Mutating a nanobody against a DUF6371 domain

The target is a DUF6371 domain-containing protein from a Rikenellaceae bacterium: MEQTLGGDSTYRRWLCRTYGVKEARRIYIDYLIGGINDHVIFWQVDIKGRVRTGKIMAYDEATGKRRKDGASFDWVHAVMRREGILPEGWELTQCLYGEHLLPQRPTSRVAVVEAAKTAHVGAILMPWMVWVAVDSMSGLTAERLRPLKGRDVVLFPDEGKGYQMWSEKIASIAAEVGFSYRVSSFMEGREQGADIADLKKEAE

The starting nanobody, numbered sequentially along its chain, is: EVQLVESGGGVVQPGGSLRLSCVASRILNDENIMAWYRQTPGNQRDWLATIVTETIKDYADSVKGRFTVSRDNAKNTVYLQMNSLRPEDTALYYCRDLLDGYWGQGTLVTVSS

Predicted structure:
């Protein structure tokens, strides 16, 4: 992990261009964002500071959109397994993206999103919340959200059907883990593909 | 529970301006994400604008450049400044708290000559 931290990537350059070097540096430091071979690494670091894996992504530098070609996505643990460098008996245990930030701000409201990029933009635009991402298609689970016990949680689901799906799932998860929650209507009535990044920071 | 009361609607000529207000029953701060919608008969409510802070906003393409959302937290109020109004802007206008989902009762804007 350490050797990748702050590494350049198309994502880093997009973030700097869009939000400025100061904000991008803060996000890179806070979220321990890596980079290698023009790919960004979103490291999953748990509440005790342990590295669980990392999501390797490629983004279009000009648009900030996720690239969809066959080399644009991987997992650090999958790479290590294919290269035969995982210890025998090693088992994957994933955590929330940004989970390591939770102990640093124990009284702050927690914002939950699907994607790491959305969490970064949220942390730039609404820094009074701690932003975490489930960072997988199946990540909204009691196991993944267990570190949120006792917190005040707001979910920002993607596009309109995401609102309904998360609203239906979150009630049982919150009851099991023990946190209060709201599901934000932020995306309701907006165009397909809207997200928090559509908010604009006006010039100072 | 939040109560939201819109006001400032009325009849205006095309090309005219109106400023709508939305007063909240509890303290508004930057943690409240507020929005404006509008609705014509028989249609769903259309999103128009969202405000987090005075520097963090977004607008629907149909109103961008003509409408400005603002807030005054000291008065628990959100505003929608509507300029260059068109007959197509005739609608019932609502504000909404996007964290809790509550709606106001609406204020009517009629744009006609």
């Amino acid at each position: 992990m350490e050797q990748t931290l702050g590494g350049d990537s198309t994502y880093r350059r997009w973030l700097c261009r869009t939000y400025g070097v100061k904000e991008a540096r803060r996000i890179y430091i806070d979220y321990l964002i890596g980079g290698i071979n023009d790919h960004v690494i979103f490291w999953q670091v748990d509440i005790k500071g342990r590295v669980r894996t990392g999501k390797i992504m490629a983004y279009d530098e000009a648009t900030g959109k996720r690239r969809k070609d066959g080399a644009s996505f991987d997992w650090v643990h999958a790479v290590m397994r294919r290269e035969g460098i995982l210890p025998e008996g090693w088992e994957l245990t994933q955590c929330l993206y940004g989970e390591h930030l939770l102990p640093q701000r124990p009284t702050s409201r927690v914002a939950v999103v699907e994607a790491a990029k959305t969490a970064h933009v949220g942390a730039i635009l609404m820094p009074w919340m701690v932003w975490v991402a489930v960072d997988s298609m199946s990540g909204l689970t009691a196991e993944r959200l267990r570190p949120l016990k006792g917190r005040d949680v707001v979910l920002f689901p993607d596009e309109g059907k995401g609102y309904q799906m998360w609203s239906e799932k979150i009630a049982s998860i919150a009851a099991e883990v023990g946190f209060s929650y709201r599901v934000s209507s932020f995306m309701e009535g907006r165009e397909q593909g809207a997200d928090i990044a559509d908010l604009k920071k006006e010039a100072e | 529970e939040v109560q939201l009361v819109e006001s400032g609607g009325g009849v205006v000529q095309p090309g005219g301006s109106l400023r709508l207000s939305c007063v909240a029953s509890r303290i508004l701060n930057d943690e409240n994400i507020m929005a404006w919608y509008r609705q014509t008969p028989g249609n769903q409510r259309d999103w128009l604008a969202t405000i987090v802070t005075e520097t963090i906003k977004d607008y629907a393409d149909s109103v961008k450049g003509r409408f400005t959302v603002s807030r005054d937290n000291a008065k628990n109020t959100v505003y929608l400044q509507m300029n260059s109004l068109r007959p197509e802007d005739t609608a019932l206008y609502y504000c909404r708290d996007l964290l809790d989902g509550y709606w106001g009762q609406g204020t009517l804007v009629t744009v006609s000559s």

Every structure and outcome here is a computed prediction, with no laboratory measurement behind it.

1. Problem: The first mutant is T53N/L99S. In the binder, T53 of CDR2 rests against target W128, and L99 of CDR3 against target F156. Is the predicted binding stronger, weaker or unchanged? Solution: Much weaker, so the starting design remains the current lead. The mutant cannot be placed reliably on the target. Serine probably offers an aromatic ring too little nonpolar surface, though T53N may also contribute.

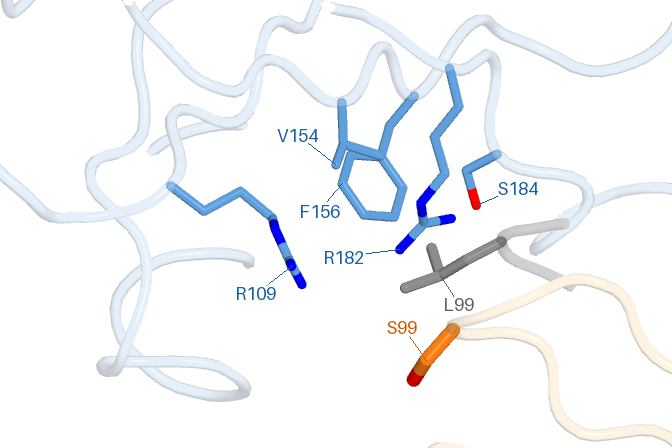
L99S near target V154, F156 and S184, with the old side chain gray, the new one orange and target residues blue. Throughout, dashed lines are the polar contacts of just the one model drawn; the text counts only contacts that most of the models share.

2. Problem: In I33L/I56V, binder I33 of CDR1 touches target F156 and F186, while I56 of CDR2 touches target L125 and L199. Do these mutations weaken predicted binding? Solution: No, they strengthen it, and this mutant becomes the current lead. L33 now meets target M126 and F156, and V56 keeps both leucine contacts. Reshaping these side chains while keeping them hydrophobic may improve the fit, but their contributions cannot be separated.

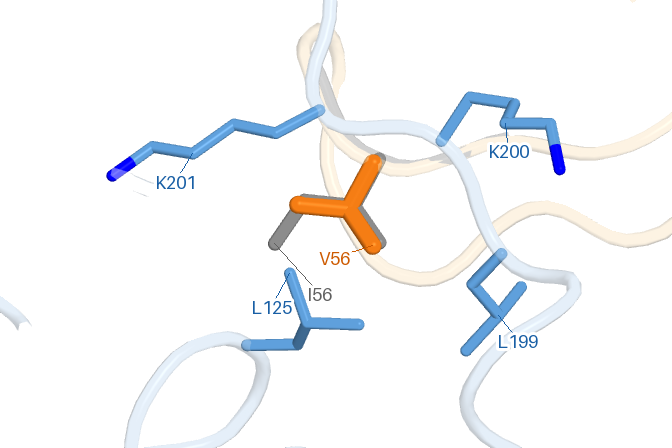
I56V beside target L125 and L199.

3. Problem: V52K/L98T alters binder V52, which nestles among target M126, W128 and L199, and L98, which lies against target S185 and F186 while its backbone hydrogen-bonds to S184 and S185. How would you characterise the predicted outcome? Solution: Severely impaired binding, with no dependable placement. Burying a charged lysine among nonpolar residues is probably costly, and threonine makes position 98 more polar too.

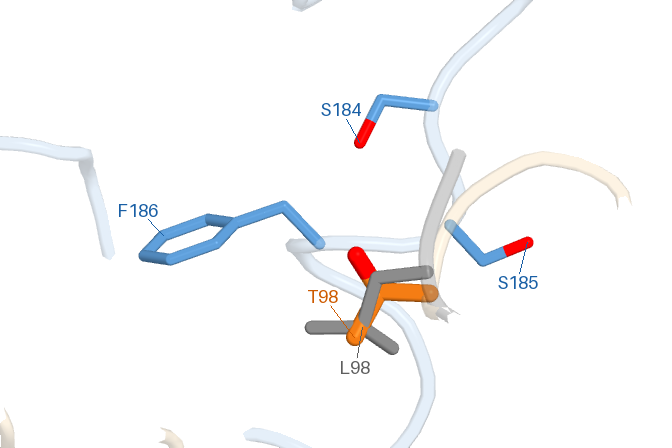
L98T, laid onto the earlier design's pose, beside target S184, S185 and F186.

4. Problem: T55Q/L98S changes binder T55, which pairs backbones with target E202 and touches E204, and L98, which adjoins target S184, S185 and F186. Is it a predicted upgrade over the current lead? Solution: No, a large downgrade. Q55 preserves the threonine's contacts. S98 still bonds to target S185 and reaches F186, but loses the bond to S184 and the snug contact with S185, suggesting that serine is too small or polar here.

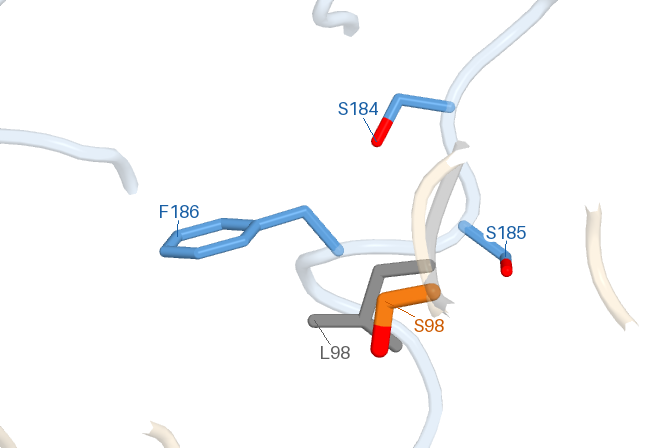
L98S beside target S184, S185 and F186.

5. Problem: Take L28I/T53S/V56I/L98V. Binder L28 in CDR1 has no lasting contact, T53 touches target W128, V56 meets target L125 and L199, and L98 adjoins target S184 to F186. Does this mutant sacrifice predicted binding strength? Solution: Yes, it does. I28 remains uninvolved, S53 lets go of target W128, I56 adds target K201, and V98 loses the bond to target S184. Binder L33 also shifts from target F156 to W128. The interface seems to rearrange, with no single mutation clearly responsible.

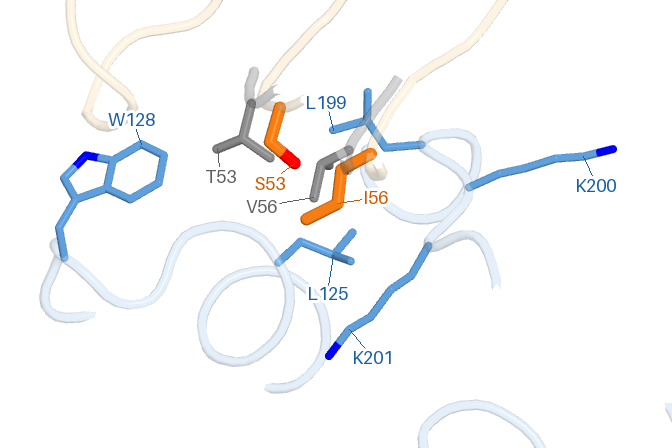
V56I and T53S with target L125, W128, L199 and K201.

6. Problem: V56Y/L98H replaces binder V56, next to target L125 and L199, and L98, next to target S185 and F186. Is the predicted binding stronger, weaker or unchanged? Solution: Much weaker, and no trustworthy complex emerges. Both new side chains are rigid rings with polar atoms, and either could crowd a site that suits an aliphatic residue.

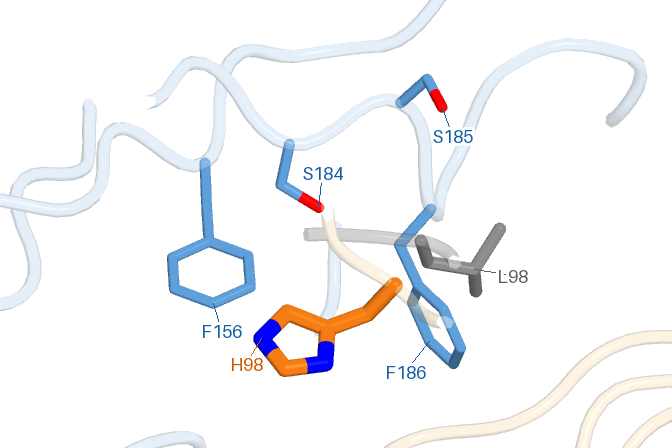
L98H among target F156, S184, S185 and F186.

7. Problem: Consider V52T/D58N/L98F/G101S. Binder V52 occupies the patch around target W128, D58 forms a salt bridge with target R190, L98 touches target S185 and F186, and G101 grazes S185. Do these mutations weaken predicted binding? Solution: Yes, greatly, leaving the binder's position uncertain. Removing the charge at 58, adding polarity at 52 and enlarging the CDR3 residues are all plausible causes.

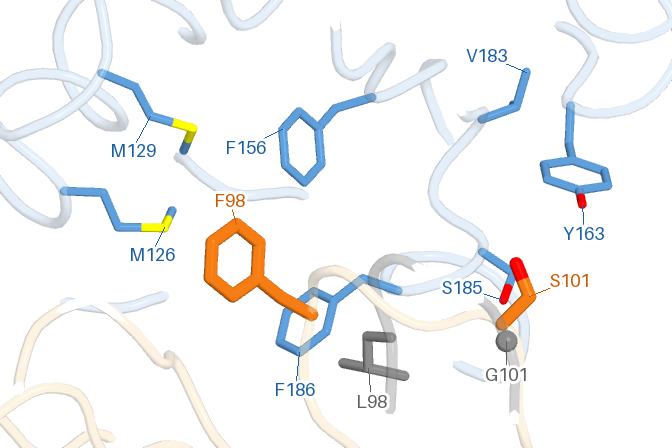
L98F and G101S near target F156, V183, S185 and F186.

8. Problem: In N29T/L99I, binder N29 of CDR1 has no persistent partner, and L99 in the current lead only brushes target R109, V154, F156 and R182 to S184. How would you characterise the predicted outcome? Solution: Improved binding, making this the current lead. I99 settles against target V154 and F156, and binder V56 gains target K201. T29 stays out of contact. Isoleucine's branching probably fits this hydrophobic spot better, although an indirect effect of N29T remains possible.

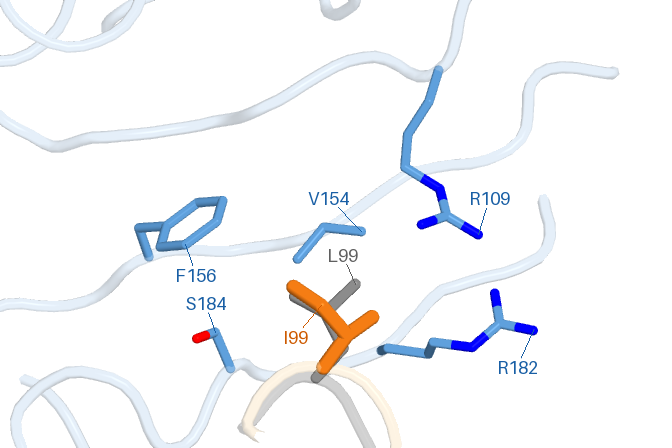
L99I near target V154, F156 and R182.

9. Problem: V52L/V56I alters binder V52, against target M126, W128 and L199, and V56, against target L125, L199 and K201. Is it a predicted upgrade? Solution: No, a steep downgrade. L52 retains only target W128, and I56 loses target K201. In CDR1, binder D30 parts from target W128, and L33 from target M126 and F156. Just one extra carbon in each side chain may be enough to push the neighbouring loop away.

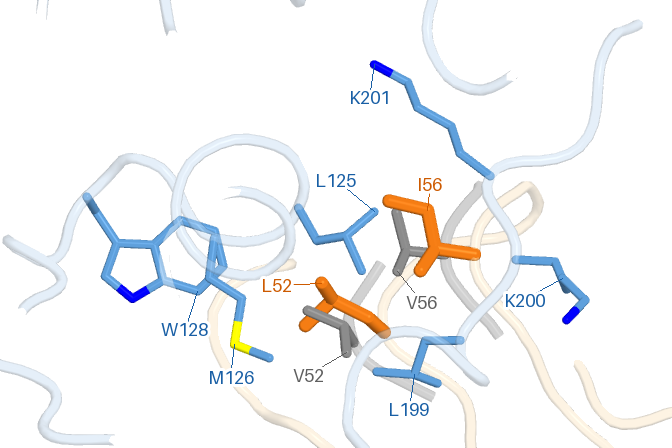
V56I and V52L with target L125, M126, W128 and L199.

10. Problem: T53S/L98V shortens binder T53, which touches target W128, and L98, which adjoins target S184 to F186. Does this sacrifice predicted binding strength? Solution: Yes, and the current lead stands. S53 no longer reaches target W128, and binder V52 loses target L199. V98 maintains backbone hydrogen bonds and touches target F186, but fits less closely against S185. The lost side-chain contact probably accounts for the decline in this setting.

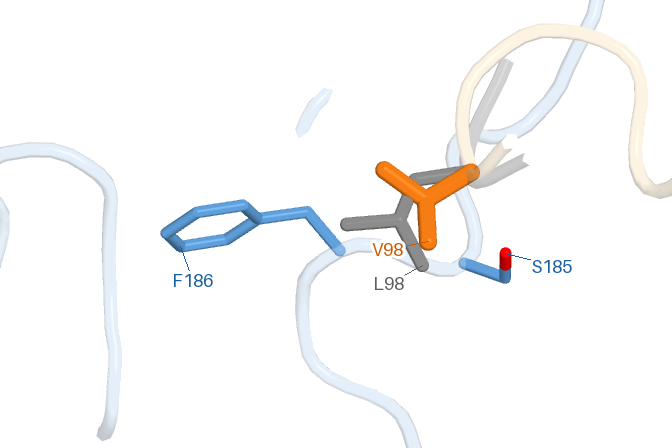
L98V beside target S185 and F186.

11. Problem: L33A/V56S changes binder L33, against target M126 and F156, and V56, against target L125, L199 and K201. Is the predicted binding stronger, weaker or unchanged? Solution: Much weaker. A33 touches only target F186, and S56 only target L199. Binder V52 picks up target F186 and D100 picks up target R182, but these gains apparently cannot replace the hydrophobic surface removed.

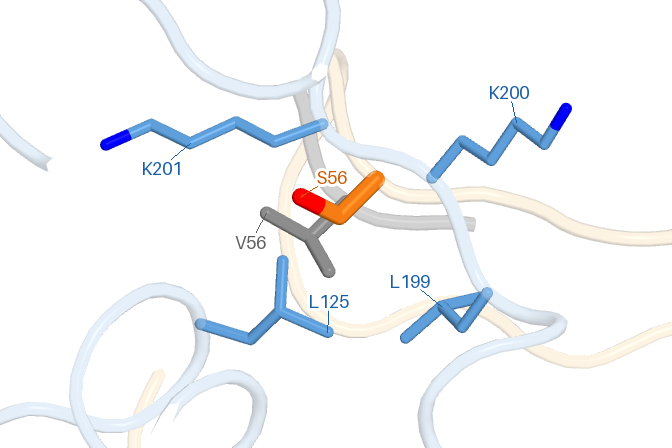
V56S beside target L125, L199 and K201.

12. Problem: In V56A/G101Y, binder V56 meets target L125, L199 and K201, while G101 of CDR3 skims target S185. Do these mutations weaken predicted binding? Solution: Yes, by a wide margin. Y101 lies against target V183 and hydrogen-bonds to its backbone, but A56 scarcely reaches the target leucines. Binder V52, T53 and I99 lose target L199, W128 and F156 respectively. Alanine may underfill its site, or tyrosine may displace the binder.

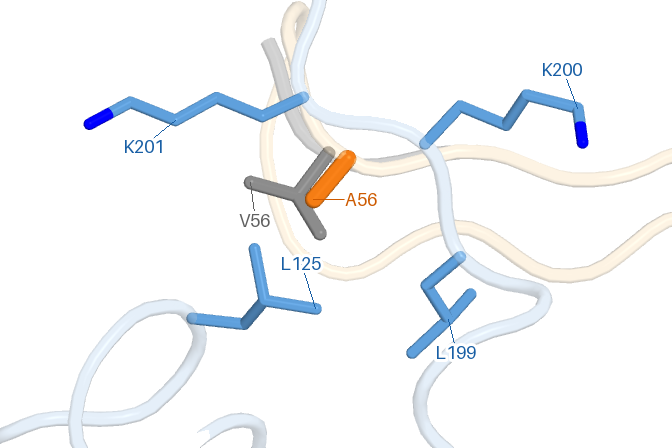
V56A beside target L125 and L199.

13. Problem: Take M34F/T53S/T55R/L98V. Binder M34 makes no regular target contact, T53 touches target W128, T55 meets target E202 and E204, and L98 adjoins target S184 to F186. How would you characterise the predicted outcome? Solution: Improved binding, and this becomes the current lead. R55 keeps the threonine's contacts, adds a hydrogen bond to the backbone of target E202 and touches K201 despite their like charges. V98 preserves the leucine's contacts, while F34 and S53 have no steady partners. Binder V52 gains target F186, though V52 and V56 lose target L199 and K57 loses its backbone bond to target K200. Since T53S/L98V alone was unfavorable, the gain likely depends on T55R, M34F or both. Arginine may suit the nearby target glutamates, while phenylalanine could act within the nanobody's fold.

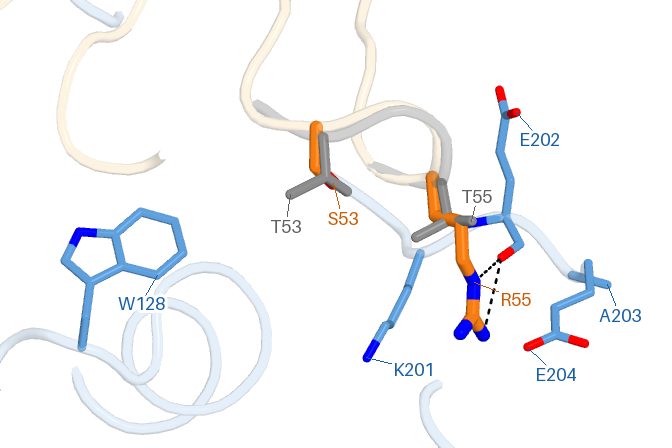
T55R and T53S with target W128, K201, E202 and E204.

14. Problem: E31L/R96G replaces binder E31 of CDR1, which touches target W128, and R96 of CDR3, which hydrogen-bonds to target S185. Is it a predicted upgrade? Solution: No, a large downgrade. L31 still touches target W128, but G96 holds nothing, and binder V98 loosens against target S185. Binder D100 gains a salt bridge with target R109. Losing arginine's bond and making CDR3 more flexible is a likely cause, though E31L may share responsibility.

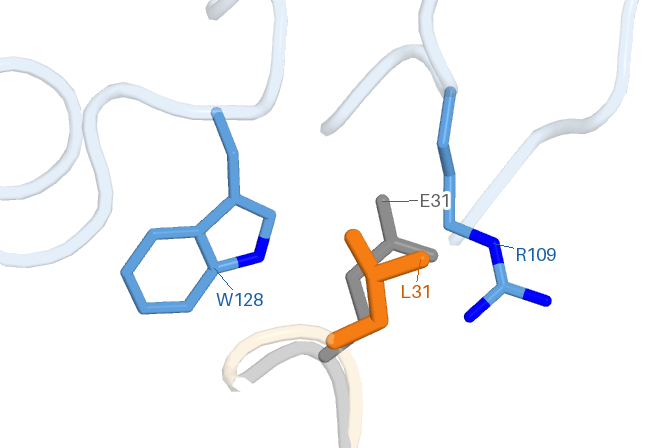
E31L beside target R109 and W128.

15. Problem: L33Y/V98Y changes binder L33, against target F156 and F186, and V98, which adjoins target S184 to F186. Does this sacrifice predicted binding strength? Solution: Yes, heavily, and no credible arrangement is found. The tyrosines probably overfill the space around target F186, in keeping with the other mutants carrying a ring at 98.

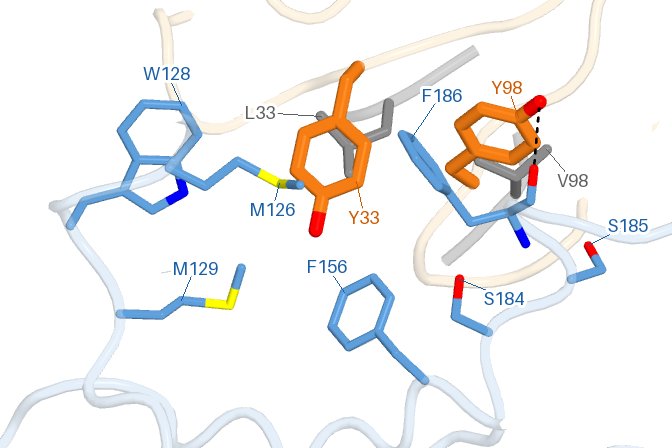
L33Y and V98Y near target W128, F156, S185 and F186.

The best design is mutant 13, which carries N29T/I33L/M34F/T53S/T55R/I56V/L98V/L99I. It has a confidently modelled interface and is predicted to bind far better than the start.

Its sequence is: EVQLVESGGGVVQPGGSLRLSCVASRILTDENLFAWYRQTPGNQRDWLATIVSERVKDYADSVKGRFTVSRDNAKNTVYLQMNSLRPEDTALYYCRDVIDGYWGQGTLVTVSS

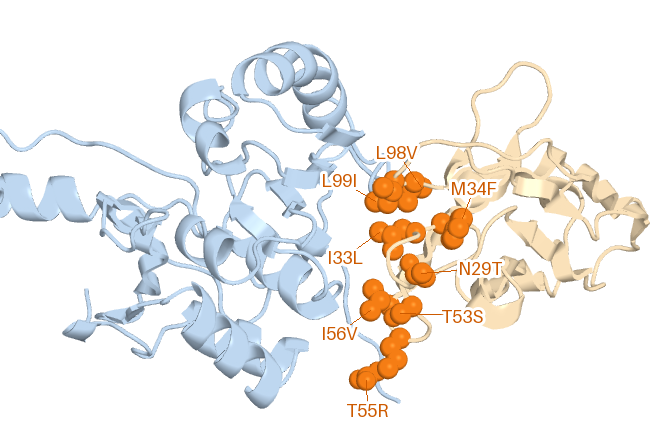
The final complex, with the target pale blue, the binder pale orange and side chains that differ from the start as orange spheres.

For this target, the predictions favor modestly sized aliphatic side chains at the centre of the interface. Binder L33 meets target F156 and F186, V52 meets target M126, W128 and F186, V56 meets target L125 and K201, and I99 meets target V154 and F156. Position 98 takes leucine or, in the final combination, valine, with its backbone bonded to target S184 and S185.

Around this centre, the favored design has binder R55 beside target E202 and E204, R96 bonded to target S185, and D58 and D100 in salt bridges with target R190 and R182. Binder D30 and E31 cover target W128, while framework Y37 and W47 hold the target loop from E188 to R190.

The predictions argue against rings at binder positions 33, 56 and 98, alanine at 33 or 56, serine at 56, 98 or 99, larger or more polar residues at 52, and removing the charges at 58 and 96. Because every mutant combines mutations, these preferences are inferences from the overall pattern.